The starting design was a nanobody set against a type II toxin-antitoxin system Phd/YefM family antitoxin from Acidobacterium sp. S8, possibly just one domain of it.

Target: MRIGVAEARNQFSKLLKRAARGEPIIITKHGRAIIRLRGFPKRTDESLDPIAKLIADILEGDARHGK

Starting nanobody: QVQLQESGGGLVAAGGSLRLSCAASGNSFIIIEMGWYRQAPGKERELVASIESGGSINYADSVKGRFTISRDNAKNTVYLAMASLKPEDTAVYYCAAYVLLIRFGEPITIIGSRYWGQGTQVTVSS

This is the structural model for those sequences.
Amino acid sequence: MRIGVAEARNQFSKLLKRAARGEPIIITKHGRAIIRLRGFPKRTDESLDPIAKLIADILEGDARHGK
Amino acid sequence: QVQLQESGGGLVAAGGSLRLSCAASGNSFIIIEMGWYRQAPGKERELVASIESGGSINYADSVKGRFTISRDNAKNTVYLAMASLKPEDTAVYYCAAYVLLIRFGEPITIIGSRYWGQGTQVTVSS
């Protein structure tokens, strides 16, 4: 699954649940892949907040560099 | 990758105490959860205690009030203080960690993975 940065921010929770089921996720900016998610364990749905924070921090850093 | 190293197992009399340690090591990883599982001969591996990076703690009912899990975030180390030990606590104790592996590059790759230690024997004599 490929998804743009803005849409990924709007549905982080849903995106992380798909990744946790084993679906490969690619986040794109201007058609370029900037983050790839894979191999998330299926059991840990209550621990998604640290993962969401990490991804959001990466996306925020990328936006600041004008990518 | 991540390696988990357990220590602190052994033989102890009933009513005694032990403290297990597990240190995680490796490159470019973030720990989301660490904990302890145990497996007695002929039984399934079961959760004993876990601690999330946010501090949330979970215990199996059979160990509540006797075991305490704690963590040193600076050392990526989890501890299990076991008190009032009973013969039914006899098992191999396994450290487990759920981690995010970070591979820098274009794109950045984030891989969720669960790692297990080799296990440490705890034997409680009656």

Residues are numbered sequentially along each chain, not by an antibody scheme. The nanobody's CDR3 loop lay along a target strand, with Ile108, Ile110 and Gly112 making backbone hydrogen bonds to it between target Ile34 and Arg38. Hydrophobic side chains from CDR1 and CDR3 met a neighboring target helix bearing Ile51, Leu54 and Ile58.

All structures and effects on binding described here were computed, not measured. Each mutant was compared with the current lead, initially the starting design, and only improvements were kept.

## Mutant 1: position 109

Tyrosine went in place of CDR3's Thr109, which touched target Arg36 and Arg38. The prediction came out level. The ring kept the Arg36 contact but not Arg38, suggesting some latitude at this position.

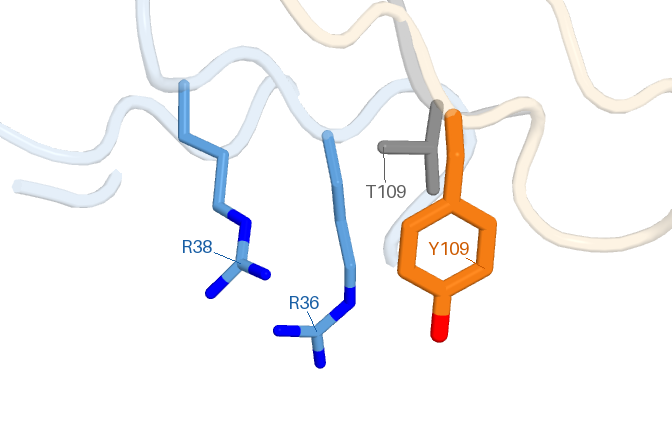
Tyrosine in place of Thr109 near Arg36 and Arg38, with the old side chain gray, the new one orange and target residues blue. Each close-up shows one of several predicted models, with close polar atoms joined by dashes; the description keeps to bonds found in a majority of the models.

## Mutant 2: position 106

Lysine in place of Glu106 reversed a CDR3 charge that had no stable partner on the target. The modelled interface was essentially unchanged. Lysine found no partner either, which probably explains the indifference.

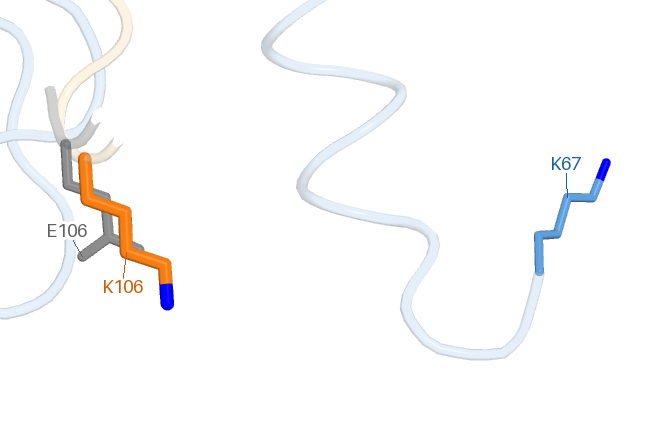
Lysine in place of Glu106, with target Lys67.

## Mutant 3: position 102

CDR3's Ile102, which only grazed target Leu54, became glutamate. This mutant came out far behind in the prediction, with no reliable placement on the target. So light a contact hardly explains that, though a charge beside the hydrophobic helix face may have been costly.

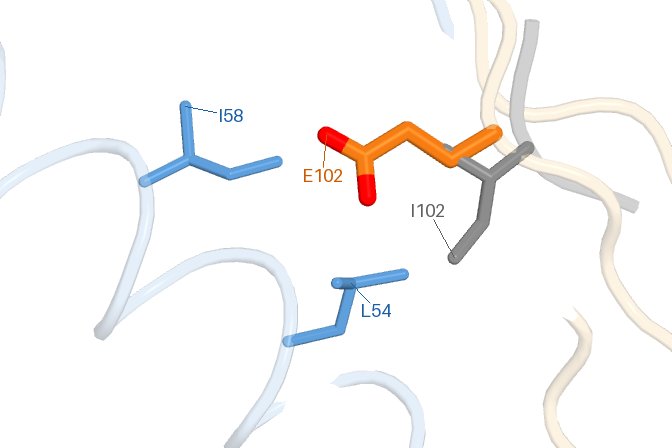
Glutamate in place of Ile102, with target Leu54 and Ile58.

## Mutant 4: position 112

Valine was put in place of Gly112, whose backbone hydrogen-bonded to that of target Arg38. The modelled interface deteriorated sharply, and no convincing binding mode emerged. Glycine is tiny and allows unusual backbone angles, so a branched side chain may have crowded or distorted the strand pairing.

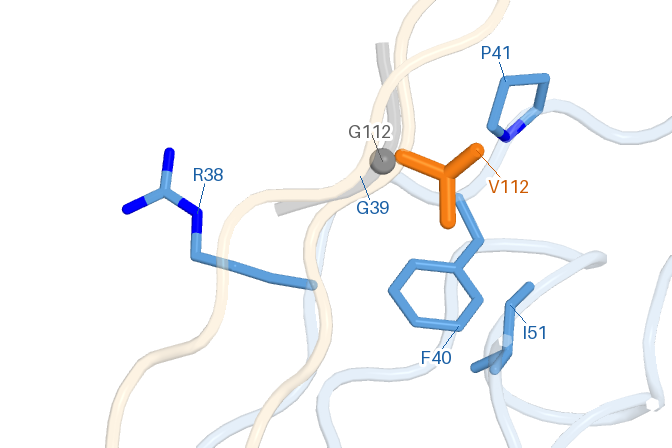
Valine in place of Gly112, laid onto the earlier pose, with target Arg38, Gly39, Phe40, Pro41 and Ile51.

## Mutant 5: position 113

Ser113 of CDR3 brushed target Gly39 and Pro41, and was exchanged for tyrosine. The mutant neither gained nor lost ground in the prediction. Although contacts shifted elsewhere, the ring made no lasting one itself, so its bulk apparently went unused.

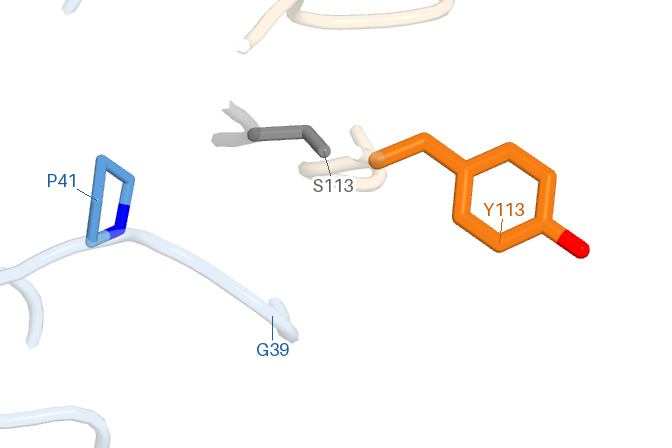
Tyrosine in place of Ser113, with target Gly39 and Pro41.

## Mutant 6: position 98

Phenylalanine in place of Tyr98 removed the hydroxyl from a CDR3 ring resting on target Pro41. The modelled interface held steady. The ring stayed on Pro41, suggesting the hydroxyl was dispensable here, and a new salt bridge from binder Glu33 to target Arg43 brought no net gain.

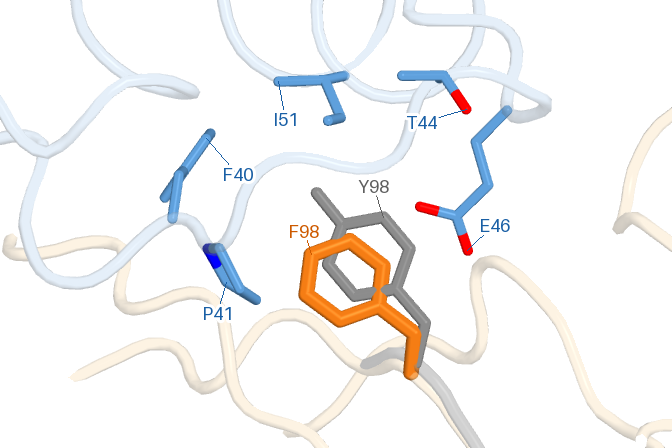
Phenylalanine in place of Tyr98, with target Phe40, Pro41, Thr44, Glu46 and Ile51.

## Mutant 7: position 100

CDR3's Leu100, nestled against target Phe40, Ile51 and Leu54, became isoleucine. The prediction was about even. Isoleucine let go of Leu54 but kept Phe40 and Ile51, evidently a fair substitute of the same size.

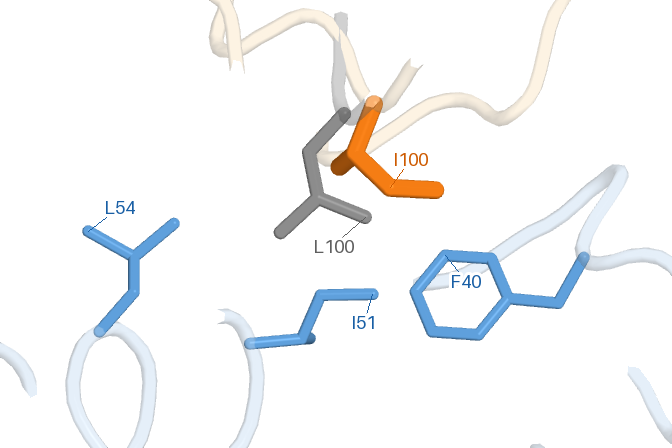
Isoleucine in place of Leu100, with target Phe40, Ile51 and Leu54.

## Mutant 8: position 110

Aspartate went in place of Ile110, which bonded to the backbone of target Arg36 and Arg38 while its side chain met Leu37, Phe40 and Leu54. The mutant fell far behind in the prediction and could not be placed with confidence. Burying a carboxylate among hydrophobic residues strips its water without compensation, the likely cause.

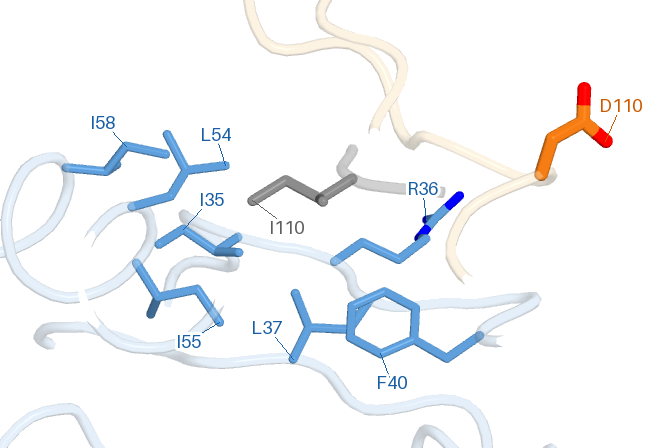
Aspartate in place of Ile110, laid onto the earlier pose, with target residues including Leu37, Phe40 and Leu54.

## Mutant 9: position 100

Tyrosine was tried in place of Leu100, the neighbor of target Phe40, Ile51 and Leu54. The modelled interface improved, making this the current lead. Tyrosine touched Phe40 and Ile51, while binder Ile110 newly reached target Ile51 and Ile55. The broad ring may have let the hydrophobic cluster settle more snugly.

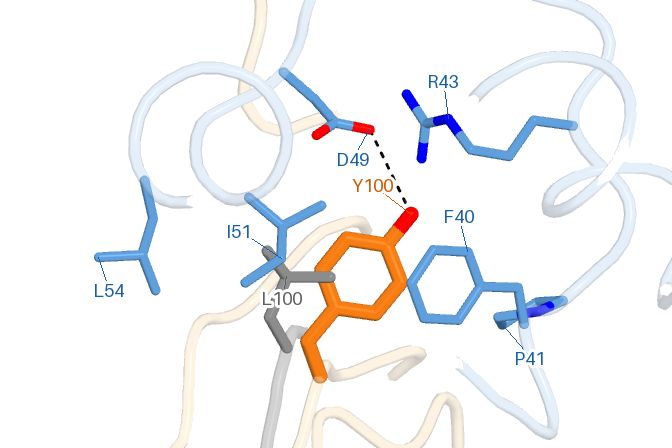
Tyrosine in place of Leu100, with target residues including Phe40, Ile51 and Leu54.

## Mutant 10: position 110

Valine in place of Ile110 shortened a side chain now lying against target Leu37, Ile51 and Ile55. It came out behind in the prediction. The backbone bonds survived, but valine traded Ile55 for Phe40, probably filling the pocket less completely.

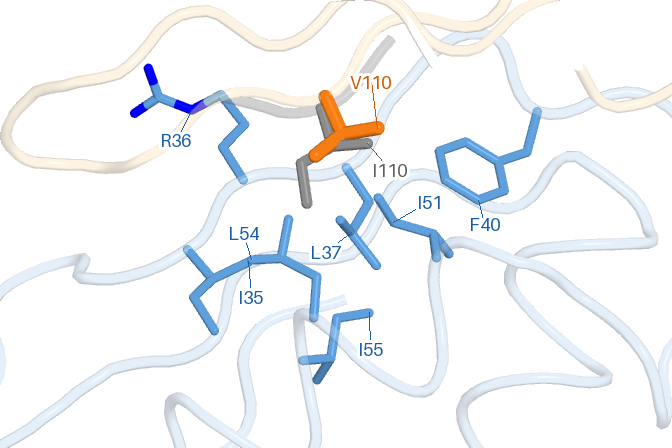
Valine in place of Ile110, with target residues including Leu37, Phe40, Ile51 and Ile55.

## Mutant 11: position 107

CDR3's Pro107, which lay along the target strand from Ala33 to Arg36, became methionine. A large deterioration of the modelled interface followed. Methionine touched the same residues, so the contacts leave the loss unexplained.

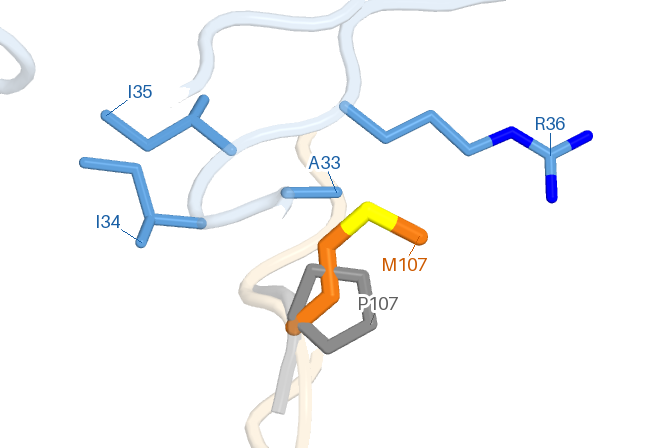
Methionine in place of Pro107, with target Ala33 through Arg36.

## Mutant 12: position 111

Leucine went in place of CDR3's Ile111, which leaned on target Arg38. This mutant came out ahead in the prediction and became the current lead. Leucine kept that contact, while binder Ile32 gained target Pro50 and binder Tyr98 moved from target Pro41 to Phe40. Branching farther from the backbone perhaps allowed a better seating.

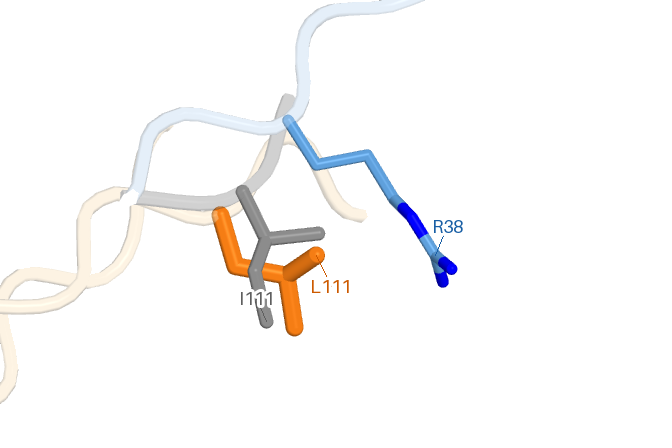
Leucine in place of Ile111, with target Arg38.

## Mutant 13: position 32

In CDR1, asparagine was put in place of Ile32, then touching target Phe40 and Pro50. The modelled interface improved, and the mutation was carried forward. Asparagine hydrogen-bonded to target Arg43, which also formed a salt bridge with binder Glu52 in CDR2. Binder Tyr98 gained a hydrogen bond to the backbone of target Gly39. This polar network plausibly outweighed the lost hydrophobic packing.

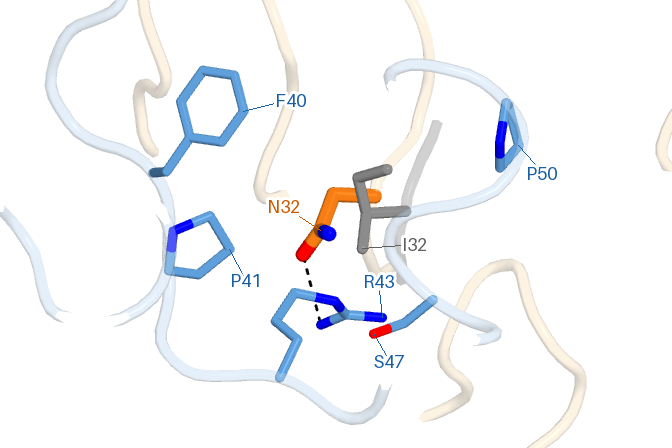
Asparagine in place of Ile32, with target Phe40, Pro41, Arg43, Ser47 and Pro50.

## Mutant 14: position 100

Isoleucine in place of Tyr100 removed the ring lying against target Phe40, Pro41 and Ile51. The prediction put it far behind the current lead. Position 100 lost Phe40, and binder Ile110 lost target Ile51. Isoleucine had matched leucine earlier, but apparently could not support the cluster as tyrosine did.

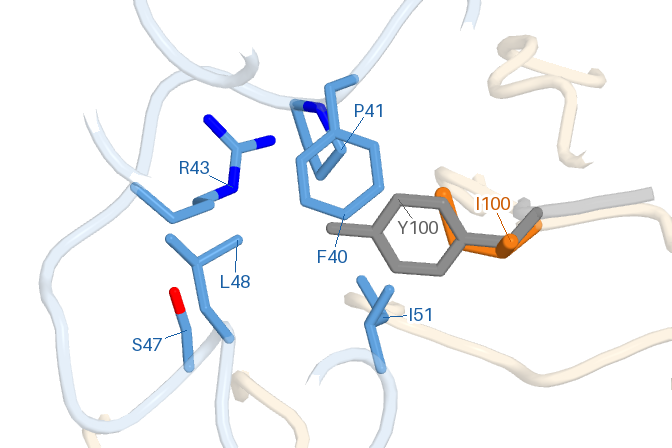
Isoleucine in place of Tyr100, with target residues including Phe40, Pro41 and Ile51.

## Mutant 15: position 110

Ile110, enclosed by target Leu37, Phe40, Ile51 and Ile55, became tyrosine. The modelled interface deteriorated severely, leaving no trustworthy pose. The ring was probably too large for a pocket that valine had seemed to underfill.

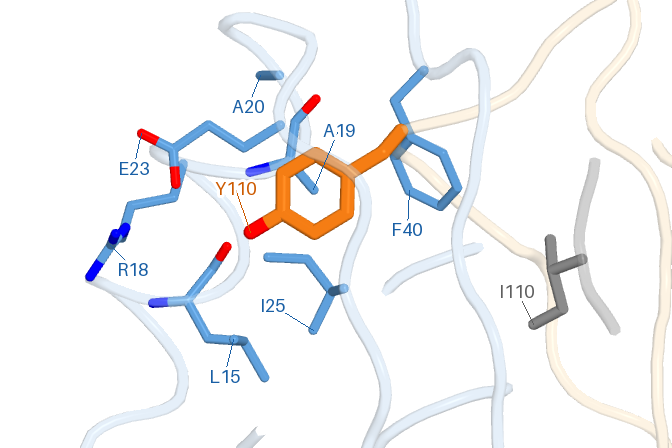
Tyrosine in place of Ile110, laid onto the earlier pose, with target Leu15, Arg18, Ala19, Ala20, Glu23, Ile25 and Phe40.

## Mutant 16: position 107

Leucine went in place of Pro107, still spanning target Ala33 to Arg36. The two were roughly tied in the prediction. Leucine kept Ala33, Ile34 and Ile35 but lost Arg36. Proline's rigidity thus seemed inessential, though methionine had fared much worse in an earlier lead.

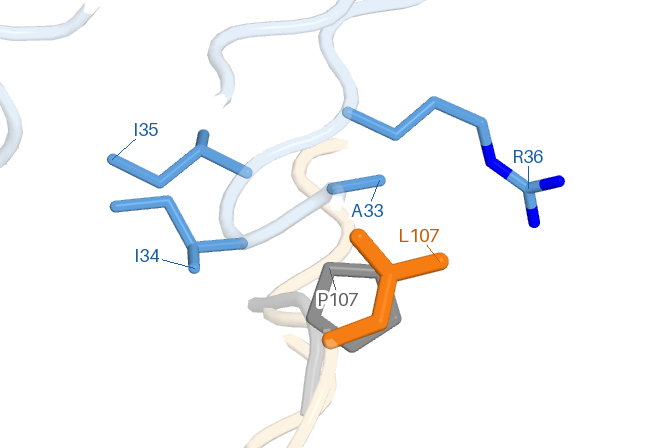
Leucine in place of Pro107, with target Ala33 through Arg36.

## What the predictions favored

The best design was mutant 13, carrying Asn32, Tyr100 and Leu111. It came out far ahead of the starting design in the prediction, with a confidently modelled interface.

Final nanobody: QVQLQESGGGLVAAGGSLRLSCAASGNSFIINEMGWYRQAPGKERELVASIESGGSINYADSVKGRFTISRDNAKNTVYLAMASLKPEDTAVYYCAAYVYLIRFGEPITILGSRYWGQGTQVTVSS

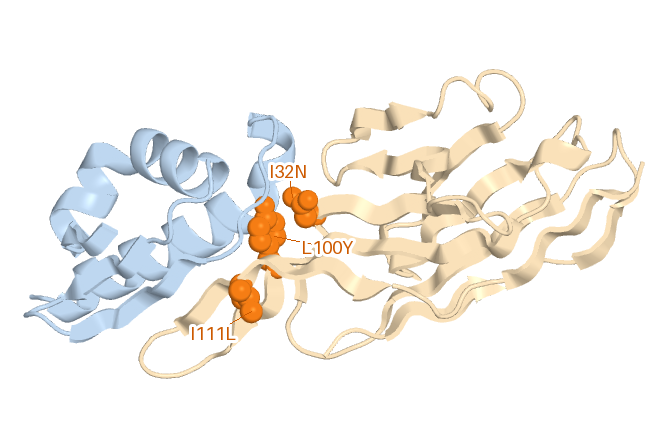
The final complex, target pale blue and binder pale orange, with side chains that differ from the start as orange spheres.

The predictions favored a CDR3 paired with the target strand through the backbones of binder residues 108, 110 and 112. Hydrophobic side chains carried the neighboring surface: isoleucine at 110 among target Leu37, Phe40, Ile51 and Ile55, and tyrosine at 100 against target Phe40, Pro41 and Ile51. Leucine was preferred at 111, and proline or leucine served at 107. Target Arg43 was best met by polar partners, binder Asn32 and Glu52. Binder positions 98, 106, 109 and 113 tolerated the mutations tried without benefit.

The changes to avoid, by these predictions, were acidic residues at 102 or 110, a smaller or bulkier side chain at 110, a branched one in place of Gly112, methionine at 107, and losing the ring at 100.